# A nanobody against a BLUF domain-containing protein from Hymenobacter

Target sequence: MLYSLIYTSQATVPLDEESRRLLLAQARSFNTARHLTGVLLHADGHFLQILEGAQEEVEALFDRIQQDPRHEGIRVVVRGPVRRREFPHWGMGFSQLSYPILARLRQLVRHSQAAVDSTRTALSLRDLLQPFVLHAVARE

Starting nanobody, numbered sequentially along the chain: QVQLQESGGGLVQAGGSLRLSCAASGNTFNIYYMGWYRQAPGKEREFVAAIDIEGYSFYADSVKGRFTISRDNAKNTVYLQMNSLKPEDTAVYYCASRNKEYWGQGTQVTVSS

Modelled complex:
């Protein structure tokens, strides 16, 4: 069963260009080997990450993520089974945002999960994030 | 449960070197990160260095270029090579795993002028 987990956290160290490149290379290699997909959004030391894959693999990856000392304050926004992947072609996409945009996306994700009938009232997560993520990932 | 045991602390003159070791024992199956923190008198505990299970390492700016972290996965042991030591490196050094879930007892490093 496909599973998705979305969390936020705060960086404990600056994410400079070299550190970002190495982090993404490691994540993409790990994720491709385990059929995990997702995106990492960053704004001013704040992260929002979306993980997709088999539940066992998502949970194992999240345990590893929680151990990483480069961030703290990890909070799950939403998790659960999903019908399809939103980012099926990306081992780990990345987008640099402003904090107001990231904060808005966090609210929309949480609100969408609280909807009584998500097919009736909410845009898909992909539709909400596409302007910020798919263009950035394609340039990599 | 995981136990962490540090060794290698001591007194050294400025410009000198020390090598700290931290051995992990117990249920070490899912330890993906191990690292070092330090606490000087009257200050908060601060990050020094960490290394993941694949060997990727990262450092605080204050020690970059002088300290090197390494890992022997077969022994579940990490090492901190500290070169060009300064008096401001004086602190109790703590080994940590699983992002501060487990801590060692600490080992004193004192750098004299």

All structures and binding outcomes here are a model's predictions, computed rather than measured.

## Step 1: Y33->F and Y56->R

Two binder tyrosines are replaced. Y33 in CDR1 lies against target Q67, D68 and P69 and hydrogen-bonds to D68, while Y56 in CDR2 rests on target Q26.

The variant underperforms in silico, so the starting design remains the parent, the best design so far. F33 keeps the packing but has no hydroxyl for D68. R56 still meets Q26 but brings positive charge near target R64, and binder F58 loses contact with P69. Either the missing bond or the repulsion could be responsible.

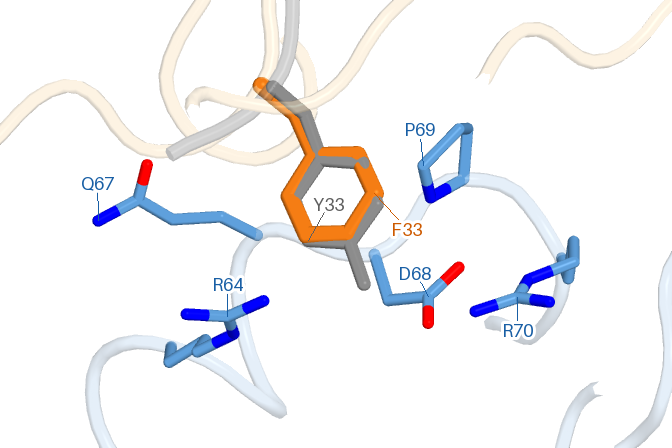
Y33->F beside target Q67, D68 and P69, with the old side chain gray, the new one orange and target residues blue. Each close-up shows one of several predicted models, with close polar atoms joined by dashes; a bond that most other predictions lack is treated as absent in the text.

## Step 2: E54->D and F58->P

In the binder's CDR2, E54 forms a hydrogen bond with target Q26 and a salt bridge with target R64. F58 covers target loop residues P69 and R70.

Predicted binding is far weaker, and the parent stands. No reliable pose emerges, so the cause is conjectural: aspartate shortens the acid's reach, while proline removes an aromatic face and may distort the backbone.

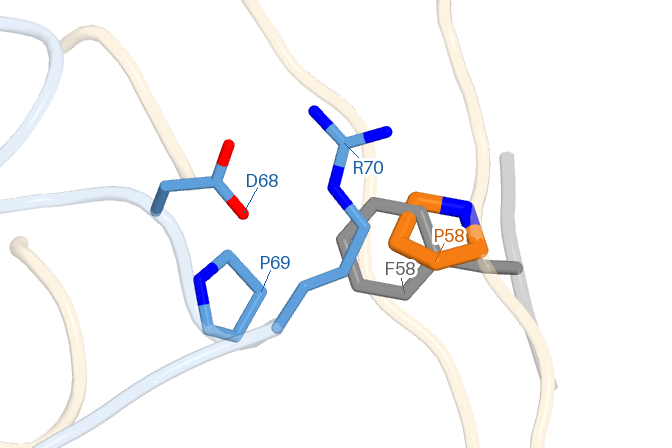
F58->P next to target D68, P69 and R70.

## Step 3: N30->Y, Y33->G and Y56->L

Binder N30 makes a backbone hydrogen bond to target Q67, Y33 spans target Q67 to P69, and Y56 contacts target Q26.

This combination is greatly inferior by the score and is dropped. The model cannot place it with confidence. Removing the whole side chain at position 33 is a plausible cause, though the other replacements may contribute.

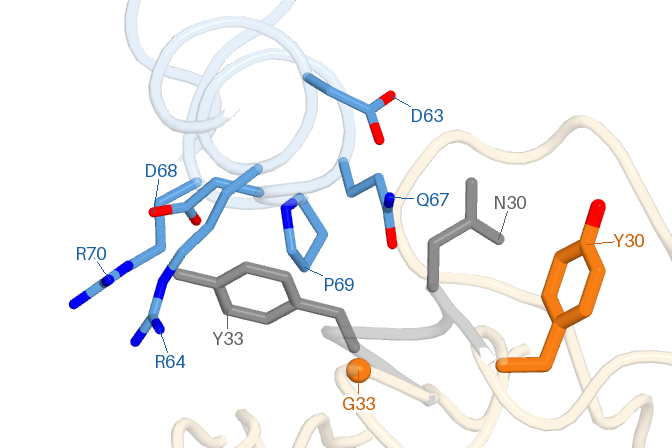
Y33->G and N30->Y overlaid on the parent's pose, near target D63, Q67, D68 and P69.

## Step 4: N30->L, I31->M and E54->D

In the parent, N30 bonds through its backbone to target Q67, which I31 only grazes. E54 reaches both Q26 and R64 on the target.

Together the replacements are predicted to be harmful, and none is kept. L30 and M31 behave like their predecessors, while D54 holds the salt bridge but loses Q26. Binder Y32 gains contact with target D63, and binder N99 bonds to the backbone of target D68 and H71. The shorter acid may cost more than these gains repay, but its effect is not isolated.

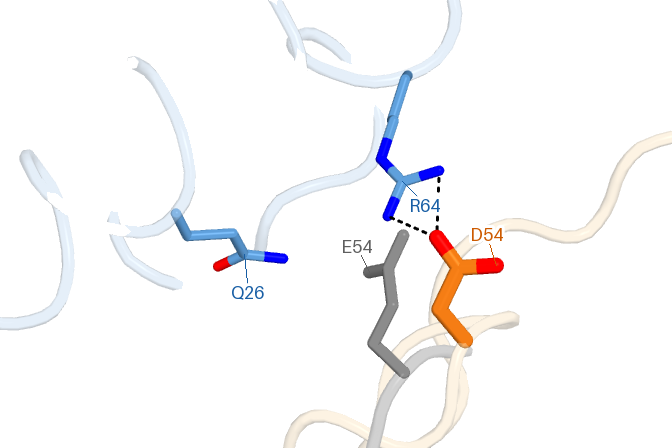
E54->D with target Q26 and R64.

## Step 5: R98->G, K100->R and E101->K

All three positions lie in CDR3. R98 pairs with target D63 and leans on target Q67, K100 brushes target E72, and E101 has no lasting contact.

Predicted binding is essentially unchanged, and the parent is retained. G98 gives up the salt bridge and most of the packing, and binder N99 loses its bond to the backbone of target Q66. R100 bonds to the backbone of target P69 and H71, while K101 stays unengaged. The gains and losses may simply cancel.

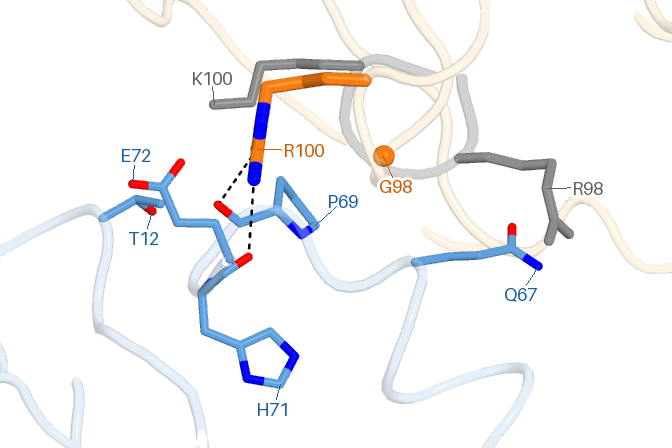
R98->G and K100->R near target Q67, P69, H71 and E72, with the parent overlaid on the variant's pose.

## Step 6: N30->R, R98->K and K100->R

Binder N30 again starts with its backbone bond to target Q67, R98 with its hold on target D63 and Q67, and K100 with a marginal contact to target E72.

The variant outperforms the parent in silico and takes its place. R30 preserves the backbone bond, and K98 stays against Q67 without the D63 salt bridge. R100 forms a salt bridge with E72 and bonds to the backbone of target H71, while binder N99 adds bonds to the backbone of target D68 and H71. Arginine's branched, donor-rich tip probably suits this loop. Since R100 brings no net gain in step 5, any benefit seems to depend on the accompanying residues.

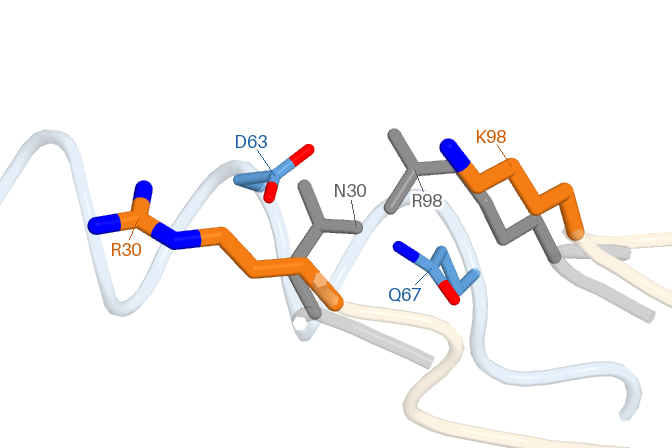
N30->R and R98->K beside target D63 and Q67.

## Step 7: E54->T and R100->P

In the new parent, E54 pairs with target R64, and R100 engages target H71 and E72.

The pair is predicted to be very harmful and is discarded. There is no trustworthy pose to inspect, but neither threonine nor proline carries a charge, so neither can maintain its predecessor's salt bridge. Proline may also reshape CDR3.

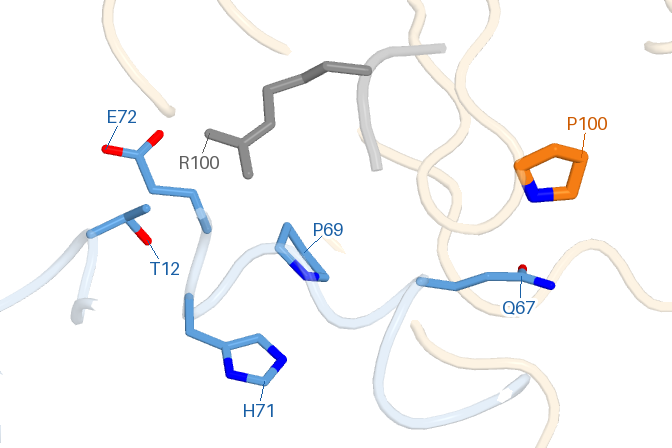
R100->P superposed on the parent's pose, near target P69, H71 and E72.

## Step 8: Y32->A and F58->V

Binder Y32 in CDR1 lies along target R64 and Q67, with a backbone hydrogen bond to the latter. F58 sits over target P69 and R70.

The variant falls far below the parent by the score and is set aside. Its placement is uncertain. Exchanging two broad rings for small side chains would probably leave gaps at both patches.

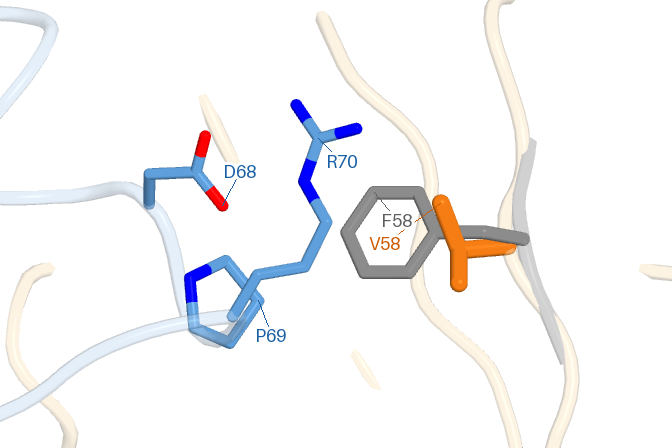
F58->V overlaid on the parent's pose, beside target D68, P69 and R70.

## Step 9: D52->S and Y56->W

Both CDR2 residues meet target Q26, D52 through a hydrogen bond and Y56 through its ring. D52 also forms a salt bridge with target R64.

Predicted binding is stronger, and this variant becomes the parent. S52 only skims Q26, but W56 spreads across L22, A25 and Q26 on a target helix. Binder Y33 gains a hydrogen bond to Q26, although binder framework residue D61 now approaches the like-charged target D16. The larger indole plausibly buries enough nonpolar surface to offset the lost salt bridge, especially as binder E54 still pairs with R64.

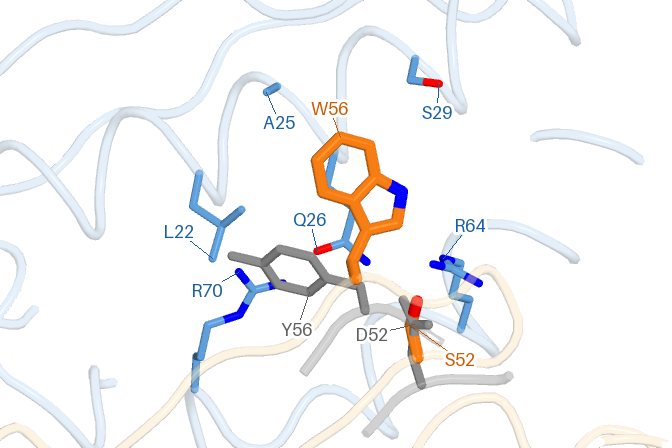
Y56->W and D52->S with target L22, A25, Q26 and R64.

## Step 10: S52->P and R100->F

Binder S52 has only a glancing contact with target Q26, whereas R100 bonds to the backbone of target H71 and pairs with target E72.

In silico the variant underperforms badly, leaving the parent in place. Neither new residue keeps a steady contact. The binder also loses the links from Y33 to Q26, E54 to R64 and W56 to A25, though F47 gains target P69 and E54 makes a backbone bond to Q26. Phenylalanine cannot supply arginine's polar bonds, and proline may displace its CDR2 neighbors.

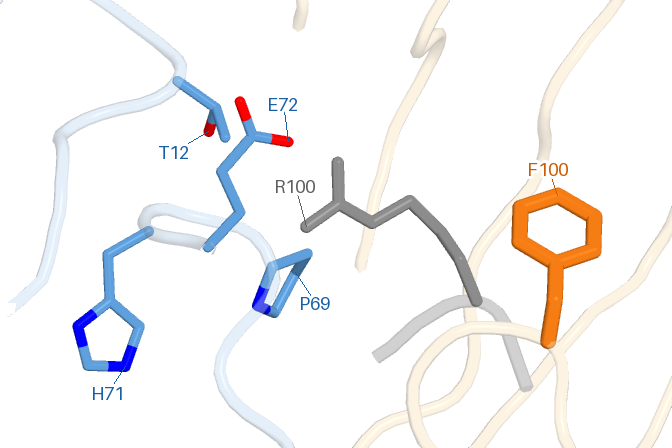
R100->F near target T12, P69, H71 and E72.

## Step 11: R30->K, Y32->K and K98->L

In this parent, R30 forms a salt bridge with target D63, and Y32 lies across target D63, R64 and Q67. Both make backbone bonds to Q67, which binder K98 also touches.

Much weaker predicted binding rules this set out. The model settles on no dependable pose. One likely factor is K32, which removes a ring and could put positive charge beside target R64.

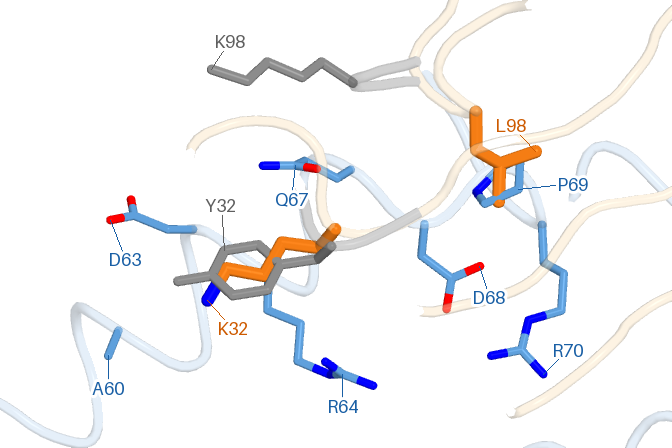
Y32->K and K98->L superposed on the parent's pose, near target D63, R64 and Q67.

## Step 12: A50->L and F58->L

Binder A50 in CDR2 just reaches target P69, while F58 here contacts target L22, P69 and R70.

The variant is markedly inferior by the score and is not carried forward. L50 now presses on P69 and R70, but L58 scarcely reaches R70, and binder Y33 loses its bond to target Q26. Binder N99 gains contact with target D68 and P69, and binder D61 moves clear of target D16. Leucine arriving from position 50 appears to be a poor substitute for the flat ring at 58.

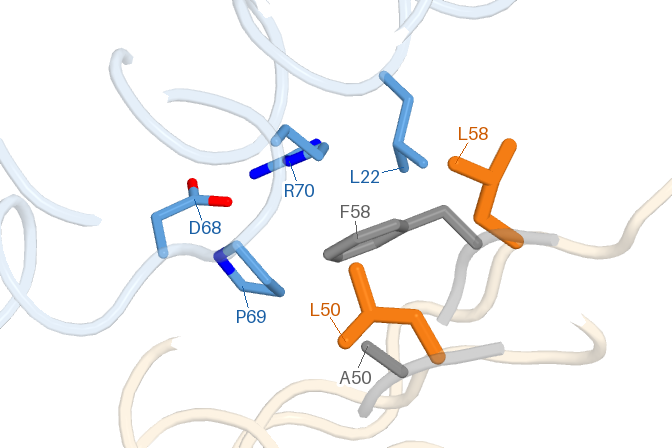
F58->L and A50->L with target L22, P69 and R70.

## Step 13: A50->L and R100->E

Binder A50 sits at the edge of target P69, and R100 holds the backbone of target H71 and the carboxylate of target E72.

These replacements are predicted to do severe harm, so the parent stays. No convincing pose is found. Glutamate would be expected to repel E72, although L50, present in the previous step too, may share the blame.

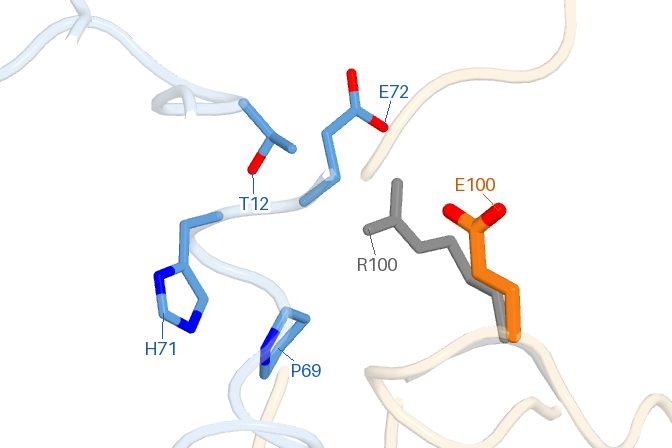
R100->E overlaid on the parent's pose, near target H71 and E72.

## Step 14: F29->S and S57->A

Binder F29 in CDR1 has no persistent contact with the target, and S57 in CDR2 lightly touches target L22.

The variant is superior by the score and becomes the parent. Binder S29 remains out of contact, and A57 touches L22 just as lightly. The contacts do not explain the gain; an indirect effect on loop shape is possible.

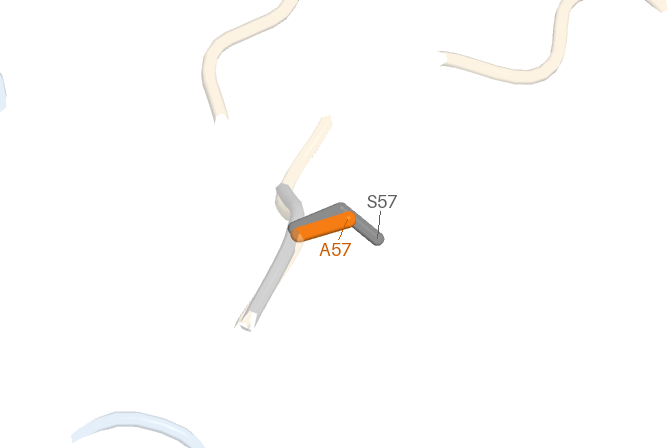
S57->A, with no target residue close enough to be drawn.

## Step 15: Y33->H and F58->Y

Binder Y33 hydrogen-bonds to target Q26 and D68 while covering Q67 to P69. F58 rests on target P69 and R70.

Predicted binding weakens sharply, and both replacements are rejected. H33 keeps the packing and makes a backbone bond to Q67, but loses both of tyrosine's hydrogen bonds. Y58 keeps its packing and adds bonds to Q26 and R70. Elsewhere, binder W56 loses target A25, and binder framework residue K64 loses a salt bridge with target E18. Histidine is probably too short to stand in for tyrosine, and the added hydroxyl at 58 may shift the binder.

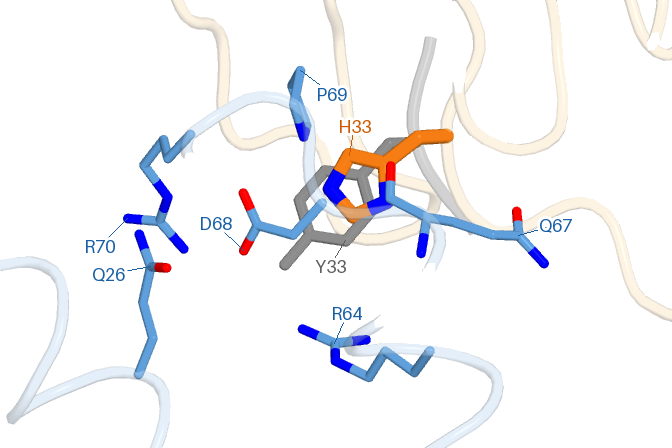
Y33->H among target Q26, Q67, D68 and P69.

## Step 16: Y33->W, F58->Y and N99->L

Binder Y33 and F58 together cover target Q67 to R70. N99 in CDR3 lies against Q67 and bonds to the backbone of target Q66 and H71.

The parent outperforms this variant by a wide margin in silico and is kept. W33 extends to R70 but bonds to neither Q26 nor D68, Y58 loses P69, and L99 touches Q66 and Q67 without hydrogen bonds. The contacts with target A25 and E18 disappear again. Added bulk seems not to replace well-placed polar groups, though Y58, shared with step 15, could also be at fault.

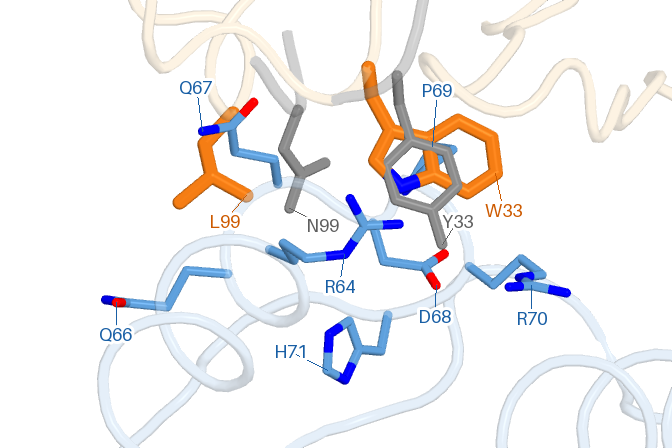
Y33->W and N99->L along target Q66 to H71.

## Step 17: E54->R and F58->L

Binder E54 supplies the salt bridge to target R64, and F58 lies over target P69 and R70.

By the score the variant is far inferior, and it is dropped. Its pose cannot be assigned reliably. Arginine would presumably turn attraction to R64 into repulsion, while leucine again removes the ring at 58.

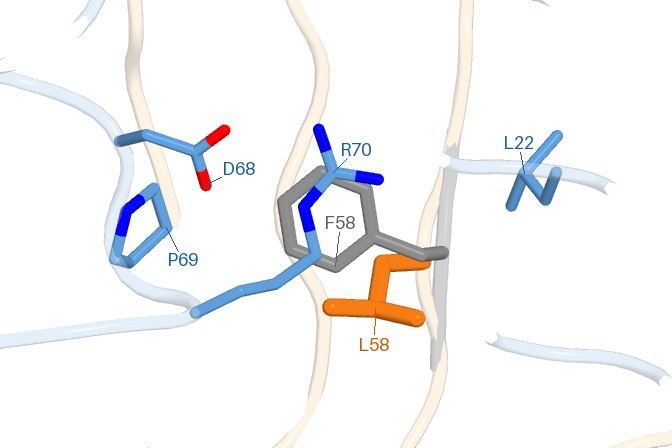
F58->L superposed on the parent's pose, near target L22, P69 and R70.

## What the target wants from a binder

The best design is the variant from step 14, whose predicted binding is far stronger than that of the start, with a confidently modelled interface. It carries N30->R, R98->K and K100->R from step 6, D52->S and Y56->W from step 9, and F29->S and S57->A from step 14.

Final sequence: QVQLQESGGGLVQAGGSLRLSCAASGNTSRIYYMGWYRQAPGKEREFVAAISIEGWAFYADSVKGRFTISRDNAKNTVYLQMNSLKPEDTAVYYCASKNREYWGQGTQVTVSS

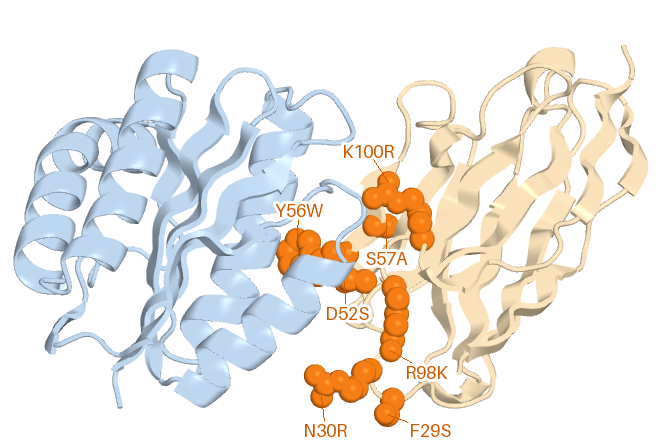
The whole final complex, with the target pale blue, the binder pale orange and side chains that differ from the start as orange spheres.

Every step changes several residues, so preferences at single positions are inferences. The predictions favor an aromatic core on the binder: Y32 against target D63, R64 and Q67; Y33 over target Q67 to P69, with its hydroxyl serving Q26 and D68; W56 on the helical patch of target L22, A25 and Q26; and F58 on target P69 and R70.

Around this core they favor complementary charges, with binder R30 facing target D63, E54 facing target R64, R100 facing target E72 and framework K64 facing target E18. Binder K98 lies against target Q67, while N99 and R100 offer hydrogen bonds to the target backbone.

The predictions disfavor combinations that shrink the rings at binder positions 32, 33 and 58, or even exchange those at 33 and 58 for other aromatics. The same holds for combinations that shorten E54, remove or reverse the charge at 54 or 100, put leucine at 50 or 99, or introduce proline at 52, 58 or 100.